Scientist: How does a minibinder hold a site where nonpolar side chains lie among a histidine, acidic loops and exposed backbone? The target is a PepSY domain-containing protein from Hyphomicrobiales.

Its sequence is: MEGTMRIFRLAVLLPLAPVFVSPASAQATAADIVAAHIRSQGYPCDAPQAAKRDSRASRPDEQVWVLTCANARYRVRLVPDMAAAVEQIH

The 87-residue starting binder is: SPAVAQLKPDFREFVREYRVANREVRRLEREVRRTGDPAVKRELRRALVKLYQVRNRFLFKLLEVLEAENTDDVQRMARRFKRLIEQ

Modelled complex:
């Protein structure tokens, strides 16, 4: 008794739900990460643009980063087990 | 990559420690709001120092690896780290 009744109900195809493929997930850059870090300590950073390690100021146990934001530039000193030292330089 | 492989257990430890430290900070923040007790405020400051230490320890390692190798695994940890500290 199977399979002889073809019901031509055209299932209304749901429109393909727009698969919201977000534009490719943006990579988290060093600038994004350093900016998130200093924002969590109360330092405003609009649109982080670049973070460059200052190799002359850095040591094996102390990283120094220069973070450029739309609103300001910061020197960010990271030492394990200490709060970051942040200095606005513009 | 050995650096990326080592970063994974370090990230798991960070997440565990950060959640504990953050929960303690939130508990103490509520207590300060209820009481205004100077002793509780001092305890909150110590808990905040601990929270920042946990964060900086992993952040230091993350930036070092990210600068050298920007793999999918490193990116997933970086995005999760960012979300955790942003709330």
């Amino acid at each position: 008794m199977e399979g002889t009744m073809r019901i031509f109900r055209l299932a209304v195809l749901l429109p393909l739900a727009p698969v919201f493929v977000s534009p490719a997930s943006a990579q988290a850059t060093a600038a994004d990460i350093v900016a998130a870090h200093i924002r969590s300590q109360g330092y405003p950073c609009d649109a982080p643009q670049a973070a460059k390690r200052d190799s002359r100021a850095s040591r094996p146990d102390e990283q120094v980063w220069v973070l450029t934001c739309a609103n300001a530039r910061y020197r960010v000193r990271l030492v394990p087990d200490m709060a970051a030292a942040v200095e606005q330089i513009h | 990559s050995p650096a990326v492989a080592q970063l994974k257990p370090d990230f798991r430890e960070f997440v565990r420690e950060y959640r504990v430290a953050n929960r303690e900070v939130r508990r103490l923040e509520r207590e300060v709001r209820r009481t205004g007790d100077p002793a509780v405020k001092r305890e909150l400051r110590r808990a905040l120092v601990k929270l920042y230490q946990v964060r900086n320890r992993f952040l230091f390692k993350l930036l070092e690896v990210l600068e050298a190798e920007n793999t999918d695994d490193v990116q997933r940890m970086a995005r999760r780290f960012k979300r955790l500290i942003e709330q």

Colleague: It has to combine close packing with suitable polar partners, here using its second and third helices. All structures and binding effects we discuss are computed, and none has been tested experimentally.

Scientist: On the binder's second helix, Gln53 rests against target Asp81 and hydrogen bonds to its backbone. What does Gln53 to Lys do?

Colleague: It is predicted to be neutral, so the start remains our working design. Lysine loses the hydrogen bond but touches both Asp81 and target Met82, perhaps an even trade.

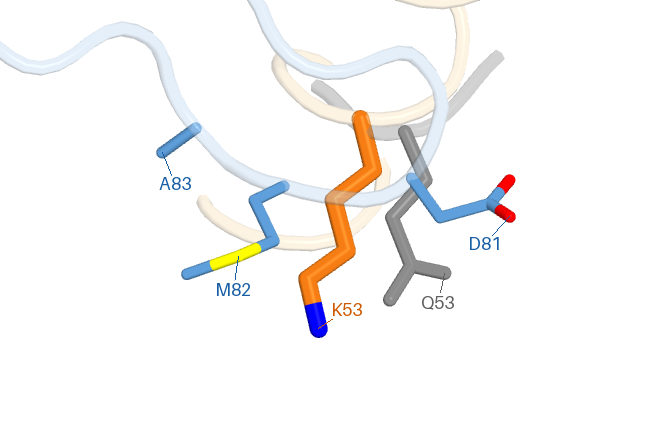
Gln53 to Lys near target Asp81, Met82 and Ala83, with the old side chain gray, the new orange and the target blue. Each close-up shows one of several predicted models, with close polar atoms joined by dashes; some don't hold up in repeat predictions, and the text doesn't count them.

Scientist: The next round combines Leu48 to Glu, Gln53 to Lys and Asn56 to Thr. Leu48 has no lasting contact, while Asn56 touches target Met82 and Ala83 and hydrogen bonds to His37 and the Met82 backbone.

Colleague: Predicted binding is stronger, and all three enter the working design. Thr56 keeps both hydrogen bonds and trades Ala83 for target Leu78, while binder Ala78 meets target Ile33. Lys53 packs as in the previous round, and Glu48 stays unengaged. Threonine's methyl group may suit the nonpolar patch, but its contribution isn't isolated.

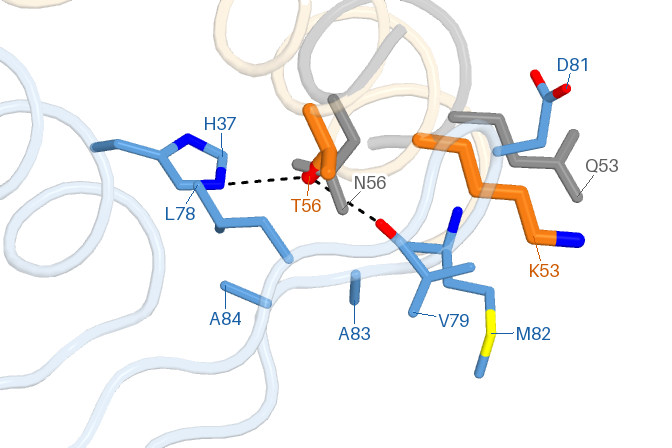
Asn56 to Thr and Gln53 to Lys, with target His37, Leu78, Asp81 and Met82.

Scientist: Binder Glu64 only grazes target Gln63. What about Glu64 to Thr?

Colleague: Predicted binding is about the same, and Glu64 stays. Threonine hydrogen bonds to Gln63, which may merely replace bonds to water.

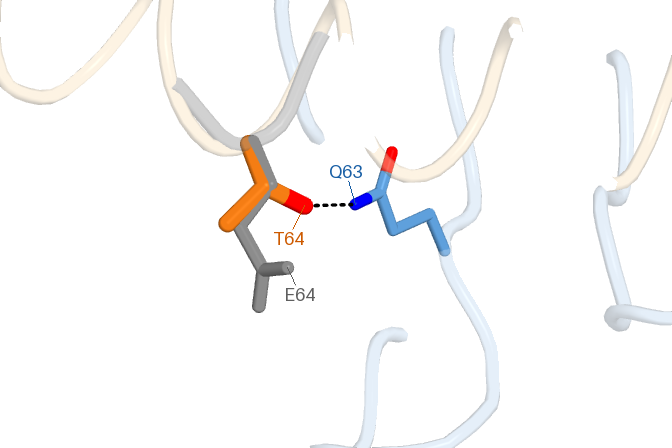
Glu64 to Thr beside target Gln63.

Scientist: Take Tyr52 to Thr, Asn70 to Met and Lys82 to Trp. Tyr52 touches target Gln41 and Ala83. Asn70, in a loop, touches target Ala26 and bonds to the Ala24 backbone. Lys82, on the third helix, meets target Asp32.

Colleague: The set is predicted to be tolerated, without earning a place. Thr52 keeps only Ala83, Met70 touches target Val21, Ala26 and Thr29, and Trp82 stays against Asp32. Binder Phe60 also reaches target Val79. Gains and losses may cancel.

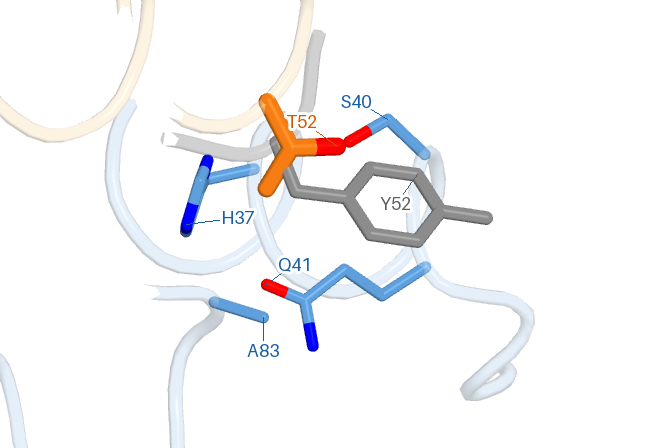
Tyr52 to Thr near target Gln41 and Ala83.

Scientist: And Arg55 to Tyr, Leu66 to Tyr and Ala78 to Tyr? Arg55 hydrogen bonds to target His37 and Ser40, Leu66 lies against target Ala26, Thr29 and Ala30, and Ala78 touches target Ile33.

Colleague: Predicted binding is much weaker, and we keep the working design. No reliable bound arrangement emerges, so the new contacts are unknown. Three added rings might crowd the interface, but none can be singled out.

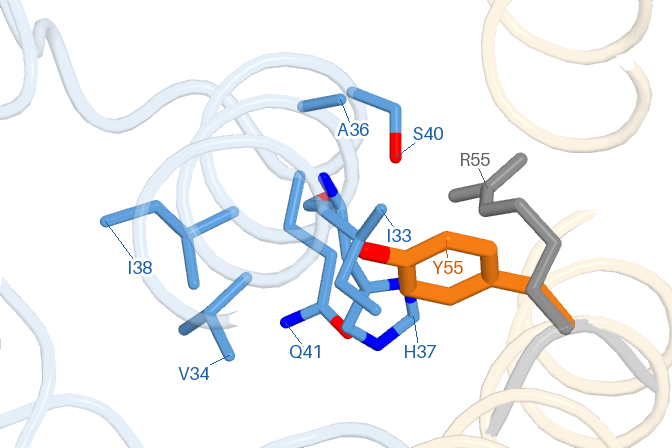
Arg55 to Tyr, overlaid on the earlier design's pose, near target His37 and Ser40.

Scientist: Binder Leu59 sits on the second helix against target Ile33, His37 and Leu78. How does Leu59 to Phe fare?

Colleague: That swap is predicted to be strongly deleterious. The ring keeps those neighbors and adds target Val34, but binder Ala78 loses Ile33. A rigid ring probably fits this space less well than leucine, which stays.

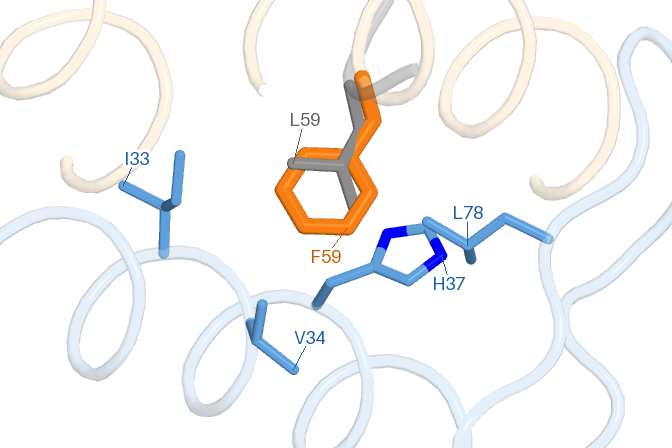
Leu59 to Phe among target Ile33, Val34, His37 and Leu78.

Scientist: Consider Tyr52 to Val, Leu62 to Trp and Lys82 to Asn. On the target, Tyr52 touches Gln41 and Ala83, Leu62 touches Ile33, and Lys82 touches Asp32.

Colleague: Together they are predicted to be very damaging and are left behind. Val52 keeps only Ala83, Trp62 still meets Ile33, and Asn82 bonds to the Asp32 backbone and touches target Ala36. Despite gains elsewhere, binder Leu63 loses target Ile33 and binder Ile85 loses target His37. Tryptophan's bulk could be shifting the helices, though the other swaps may contribute.

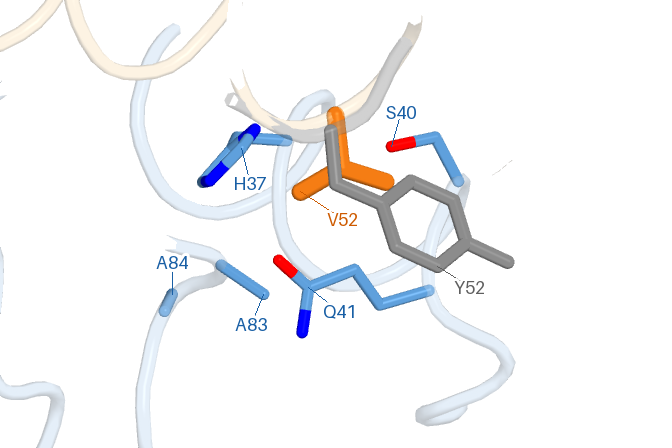
Tyr52 to Val near target Gln41, Ala83 and Ala84.

Scientist: Binder Arg57 forms a salt bridge with target Asp81. What happens with Arg57 to His?

Colleague: Predicted binding hardly changes, so arginine remains. Histidine hydrogen bonds to Asp81, suggesting that a full charge pair is unnecessary.

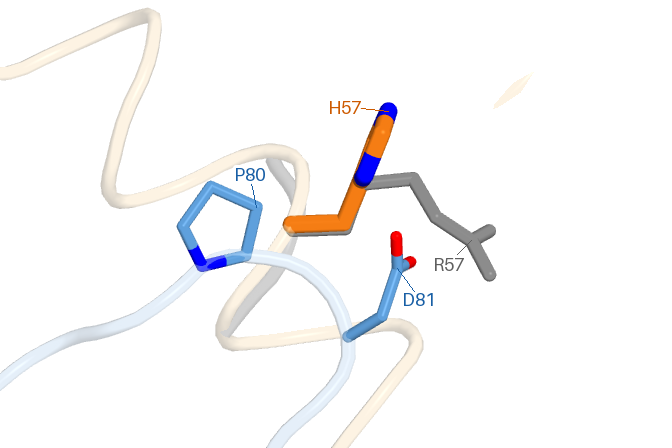
Arg57 to His beside target Pro80 and Asp81.

Scientist: What about Thr56 to Tyr? The threonine touches target Leu78 and Met82 and bonds to His37 and the Met82 backbone.

Colleague: Predicted binding is weaker, and Thr56 stays. Tyrosine gives up both bonds for one to the Leu78 backbone and lies along target Leu78, Val79 and Pro80. Binder Phe60 loses Leu78 and Pro80, and binder Ala78 loses target Ile33. The ring appears to compete with its neighbor for room.

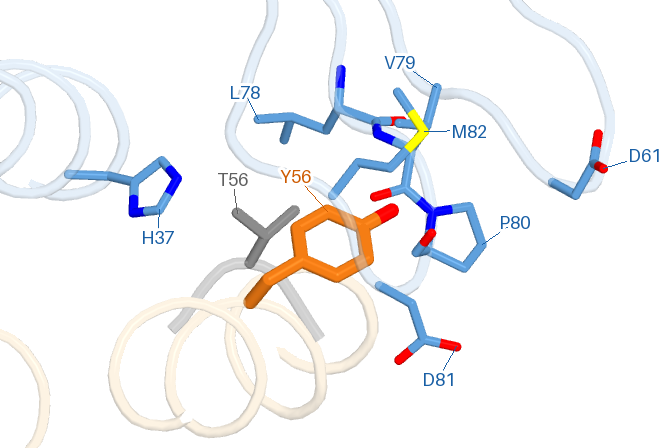
Thr56 to Tyr with target His37, Leu78, Pro80 and Met82.

Scientist: Another round joins Thr56 to Gln, Arg57 to Tyr and Phe60 to Asn. Thr56 and Arg57 start with the contacts just described. Phe60 covers target Asp61, Glu62, Gln63, Leu78 and Pro80, and its backbone bonds to Gln63.

Colleague: The combination is predicted to be deleterious and isn't kept. Gln56 bonds to target His37 and the Val79, Met82 and Ala84 backbone, while Tyr57 has no stable partner. Asn60 adds bonds to the Asp61 and Gln63 backbone but packs only against Leu78. The added hydrogen bonds may not repay the cost of removing water from polar groups.

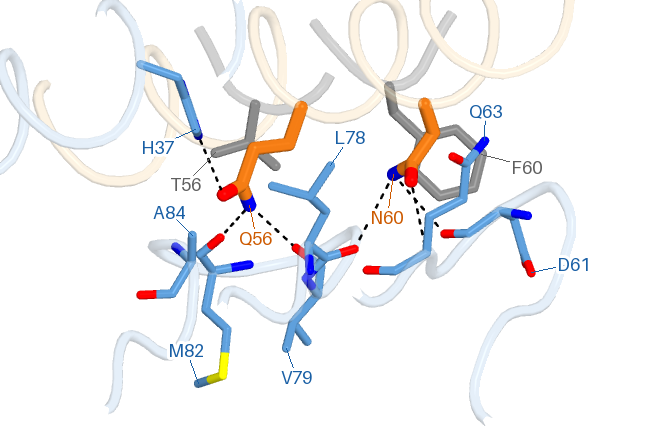
Thr56 to Gln and Phe60 to Asn near target His37, Asp61, Gln63 and Met82.

Scientist: Back to binder Leu62, against target Ile33. What does Leu62 to Gln do?

Colleague: It is predicted to be tolerated, leaving the working design as it is. Glutamine still touches Ile33, although binder Ala78 no longer does. Its methylene groups may supply enough packing.

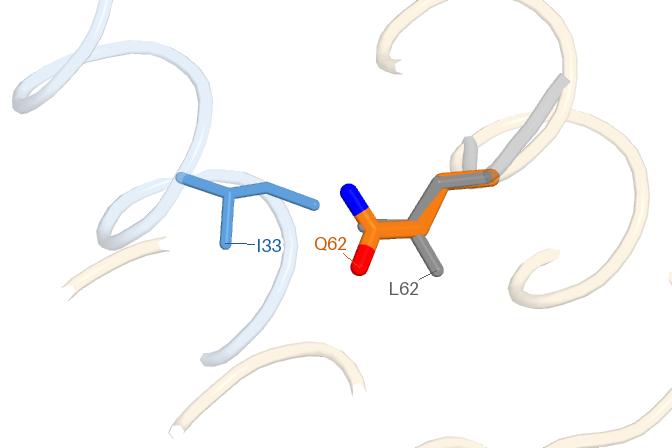
Leu62 to Gln beside target Ile33.

Scientist: And Arg57 to Tyr alone, replacing the salt bridge partner of target Asp81?

Colleague: Predicted binding is essentially unchanged, so it isn't adopted. Tyrosine rests on target Pro80 instead. That suggests the earlier combined loss involved the swaps at binder positions 56 or 60.

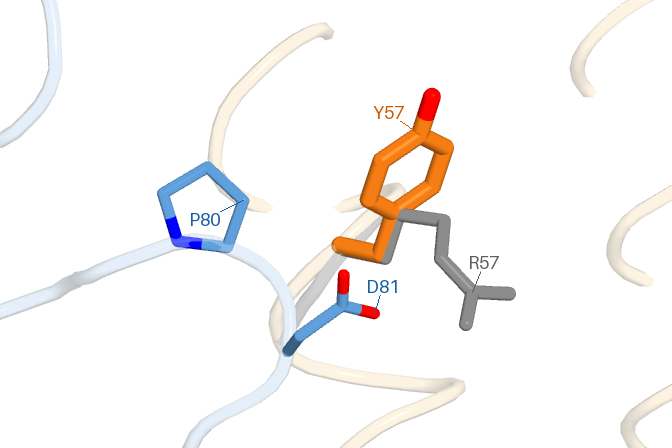
Arg57 to Tyr near target Pro80 and Asp81.

Scientist: Tyr18, on the binder's first helix, makes no persistent target contact. What about Tyr18 to Asn?

Colleague: This swap is predicted to be beneficial and joins the working design. Asn18 doesn't engage the target either. Elsewhere, binder Thr56 gains a bond to the target Ala84 backbone, binder Glu64 pairs with target Arg53, and binder Arg55 leaves target His37. The helices may settle differently, but direct contacts don't explain the gain.

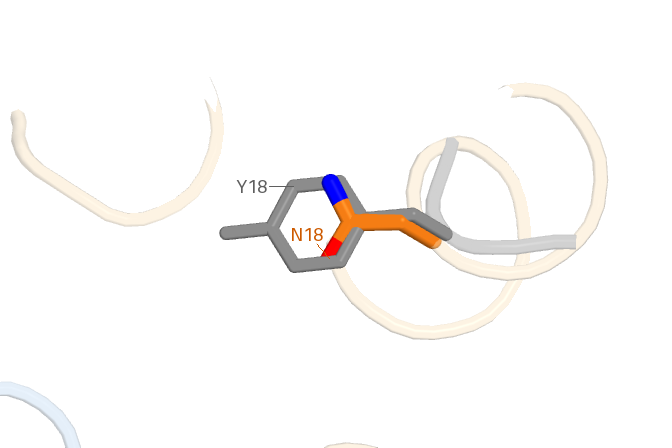
Tyr18 to Asn, with no target residue near enough to draw.

Scientist: How about Leu59 to Tyr, where leucine meets target Ile33, His37 and Leu78?

Colleague: Predicted binding is far weaker, so Leu59 remains. Tyrosine adds target Val34 and a hydrogen bond to His37, but the newly gained links to target Ala84 and Arg53 disappear. As with phenylalanine, the ring is probably too bulky.

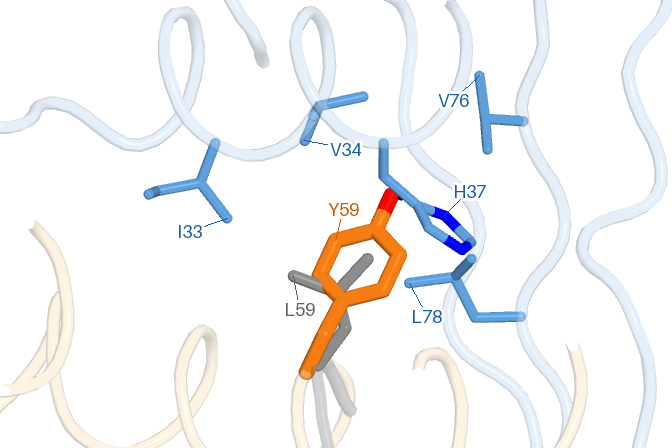
Leu59 to Tyr among target Ile33, Val34, His37 and Leu78.

Scientist: Binder Leu66 now only brushes target Ala28, Thr29, Ala30 and Ile33. What does Leu66 to Tyr do by itself?

Colleague: It is predicted to be neutral and isn't carried forward. Tyrosine lies against Thr29 and Ala30 and bonds to the Ala30 backbone, while binder Glu64 loses its salt bridge. There seems to be room here, which points toward binder positions 55 or 78 in the triple tyrosine round.

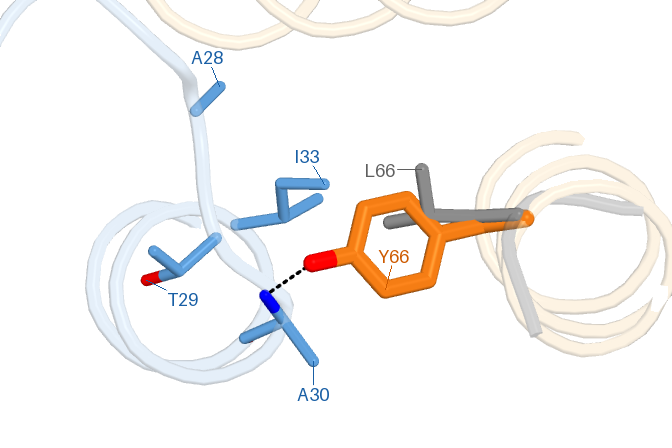
Leu66 to Tyr near target Ala28, Thr29, Ala30 and Ile33.

Scientist: Now Thr56 to Tyr, Leu59 to Trp and Phe60 to Lys. All three old residues touch target Leu78, and Thr56 and Leu59 also meet target His37.

Colleague: The set is predicted to be severely damaging and is dropped. Tyr56 bonds to the target Asp61 backbone, Trp59 reaches target Trp65, and both lose His37. Lys60 only skims target Pro60 and Asp61. Crowding is plausible, since single aromatic swaps at 56 and 59 also weaken predicted binding.

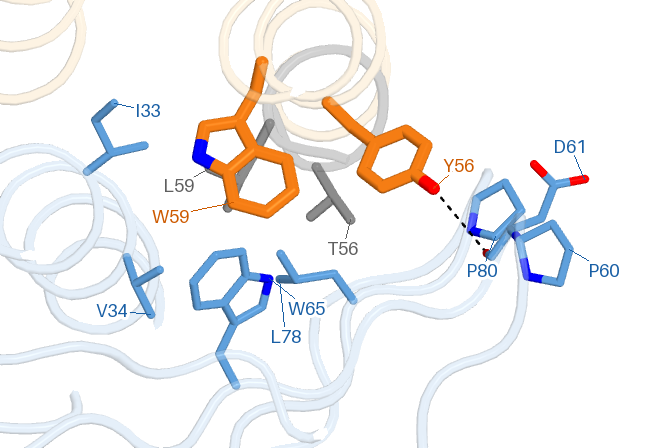
Thr56 to Tyr and Leu59 to Trp with target Ile33, Asp61, Trp65 and Leu78.

Scientist: What of Lys8 to Leu, Phe60 to Ala and Glu86 to Asp? Lys8 has no regular target partner, Phe60 spans the target from Asp61 across to Pro80, and Glu86 touches target Ala36 and pairs with Arg39.

Colleague: Predicted binding holds about level, and the working design stands. Leu8 remains unengaged, Asp86 keeps both partners, and Ala60 retains only its backbone bond to target Gln63. The phenyl ring may matter less than its contacts suggest, although the accompanying swaps could compensate.

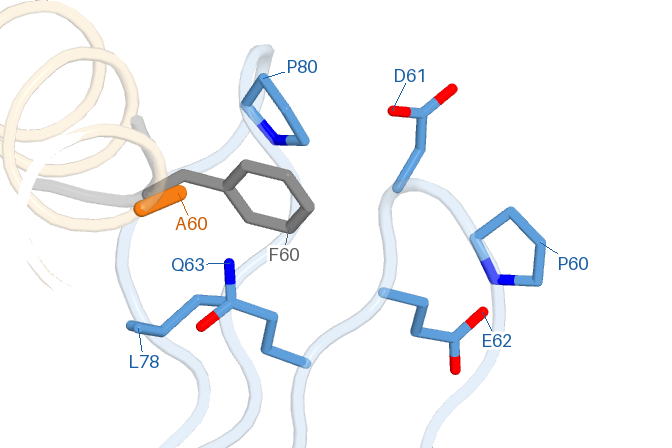
Phe60 to Ala near target Asp61, Gln63, Leu78 and Pro80.

Scientist: And Arg57 to Met, again at the salt bridge to target Asp81?

Colleague: It is predicted to be tolerated, with no gain, so Arg57 stays. Methionine lies against target Pro80 and Asp81, and binder Glu64 settles against target Gln63. Packing can apparently stand in for the charge pair.

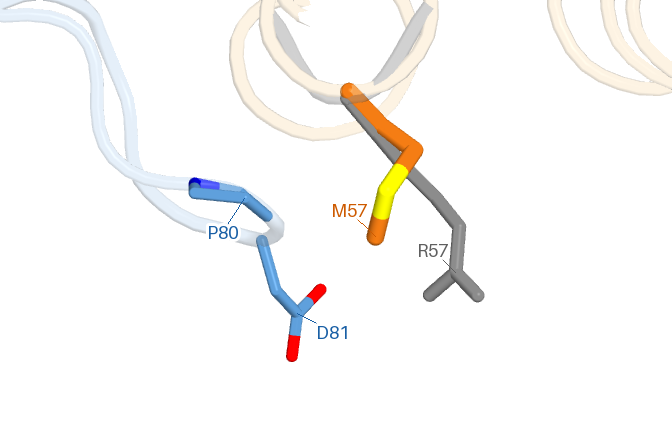
Arg57 to Met beside target Pro80 and Asp81.

Scientist: Which design comes out best overall?

Colleague: The one carrying Tyr18 to Asn, Leu48 to Glu, Gln53 to Lys and Asn56 to Thr. Its predicted binding is much stronger than the start's, and its interface is modeled with confidence.

Its sequence is: SPAVAQLKPDFREFVRENRVANREVRRLEREVRRTGDPAVKRELRRAEVKLYKVRTRFLFKLLEVLEAENTDDVQRMARRFKRLIEQ

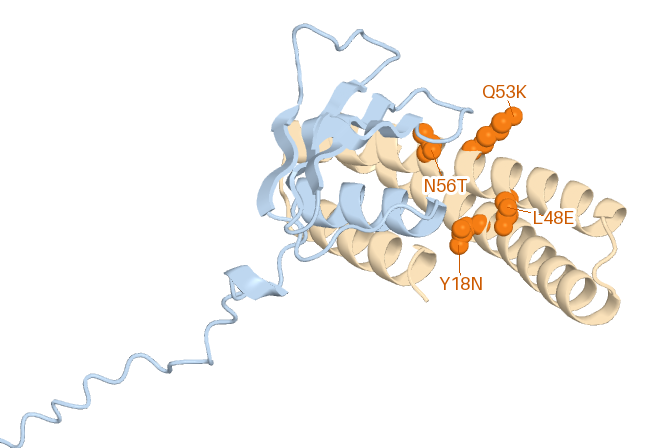
The whole final complex, with the target pale blue, the binder pale orange and side chains that differ from the start as orange spheres.

Scientist: So what does this target want from a binder?

Colleague: The predictions favor a closely fitting second helix. That means leucine at binder position 59, against target Ile33, His37 and Leu78, and a compact polar residue such as threonine at 56, bonding to His37 and the target backbone at Met82 and Ala84. Binder Leu63 and Ile85 add nonpolar packing, Arg55 bonds to target Ser40, and binder Glu67 pairs with target Arg53, though none of these is varied alone. Away from the interface, asparagine is favored over tyrosine at 18.

Binder positions 53, 57, 62, 64 and 66 accept the single swaps tried. The predictions argue against aromatic rings at 56 and especially 59, and less certainly against combinations that put them at 55, 62 or 78. Extra contacts or hydrogen bonds alone are no reason to expect stronger binding.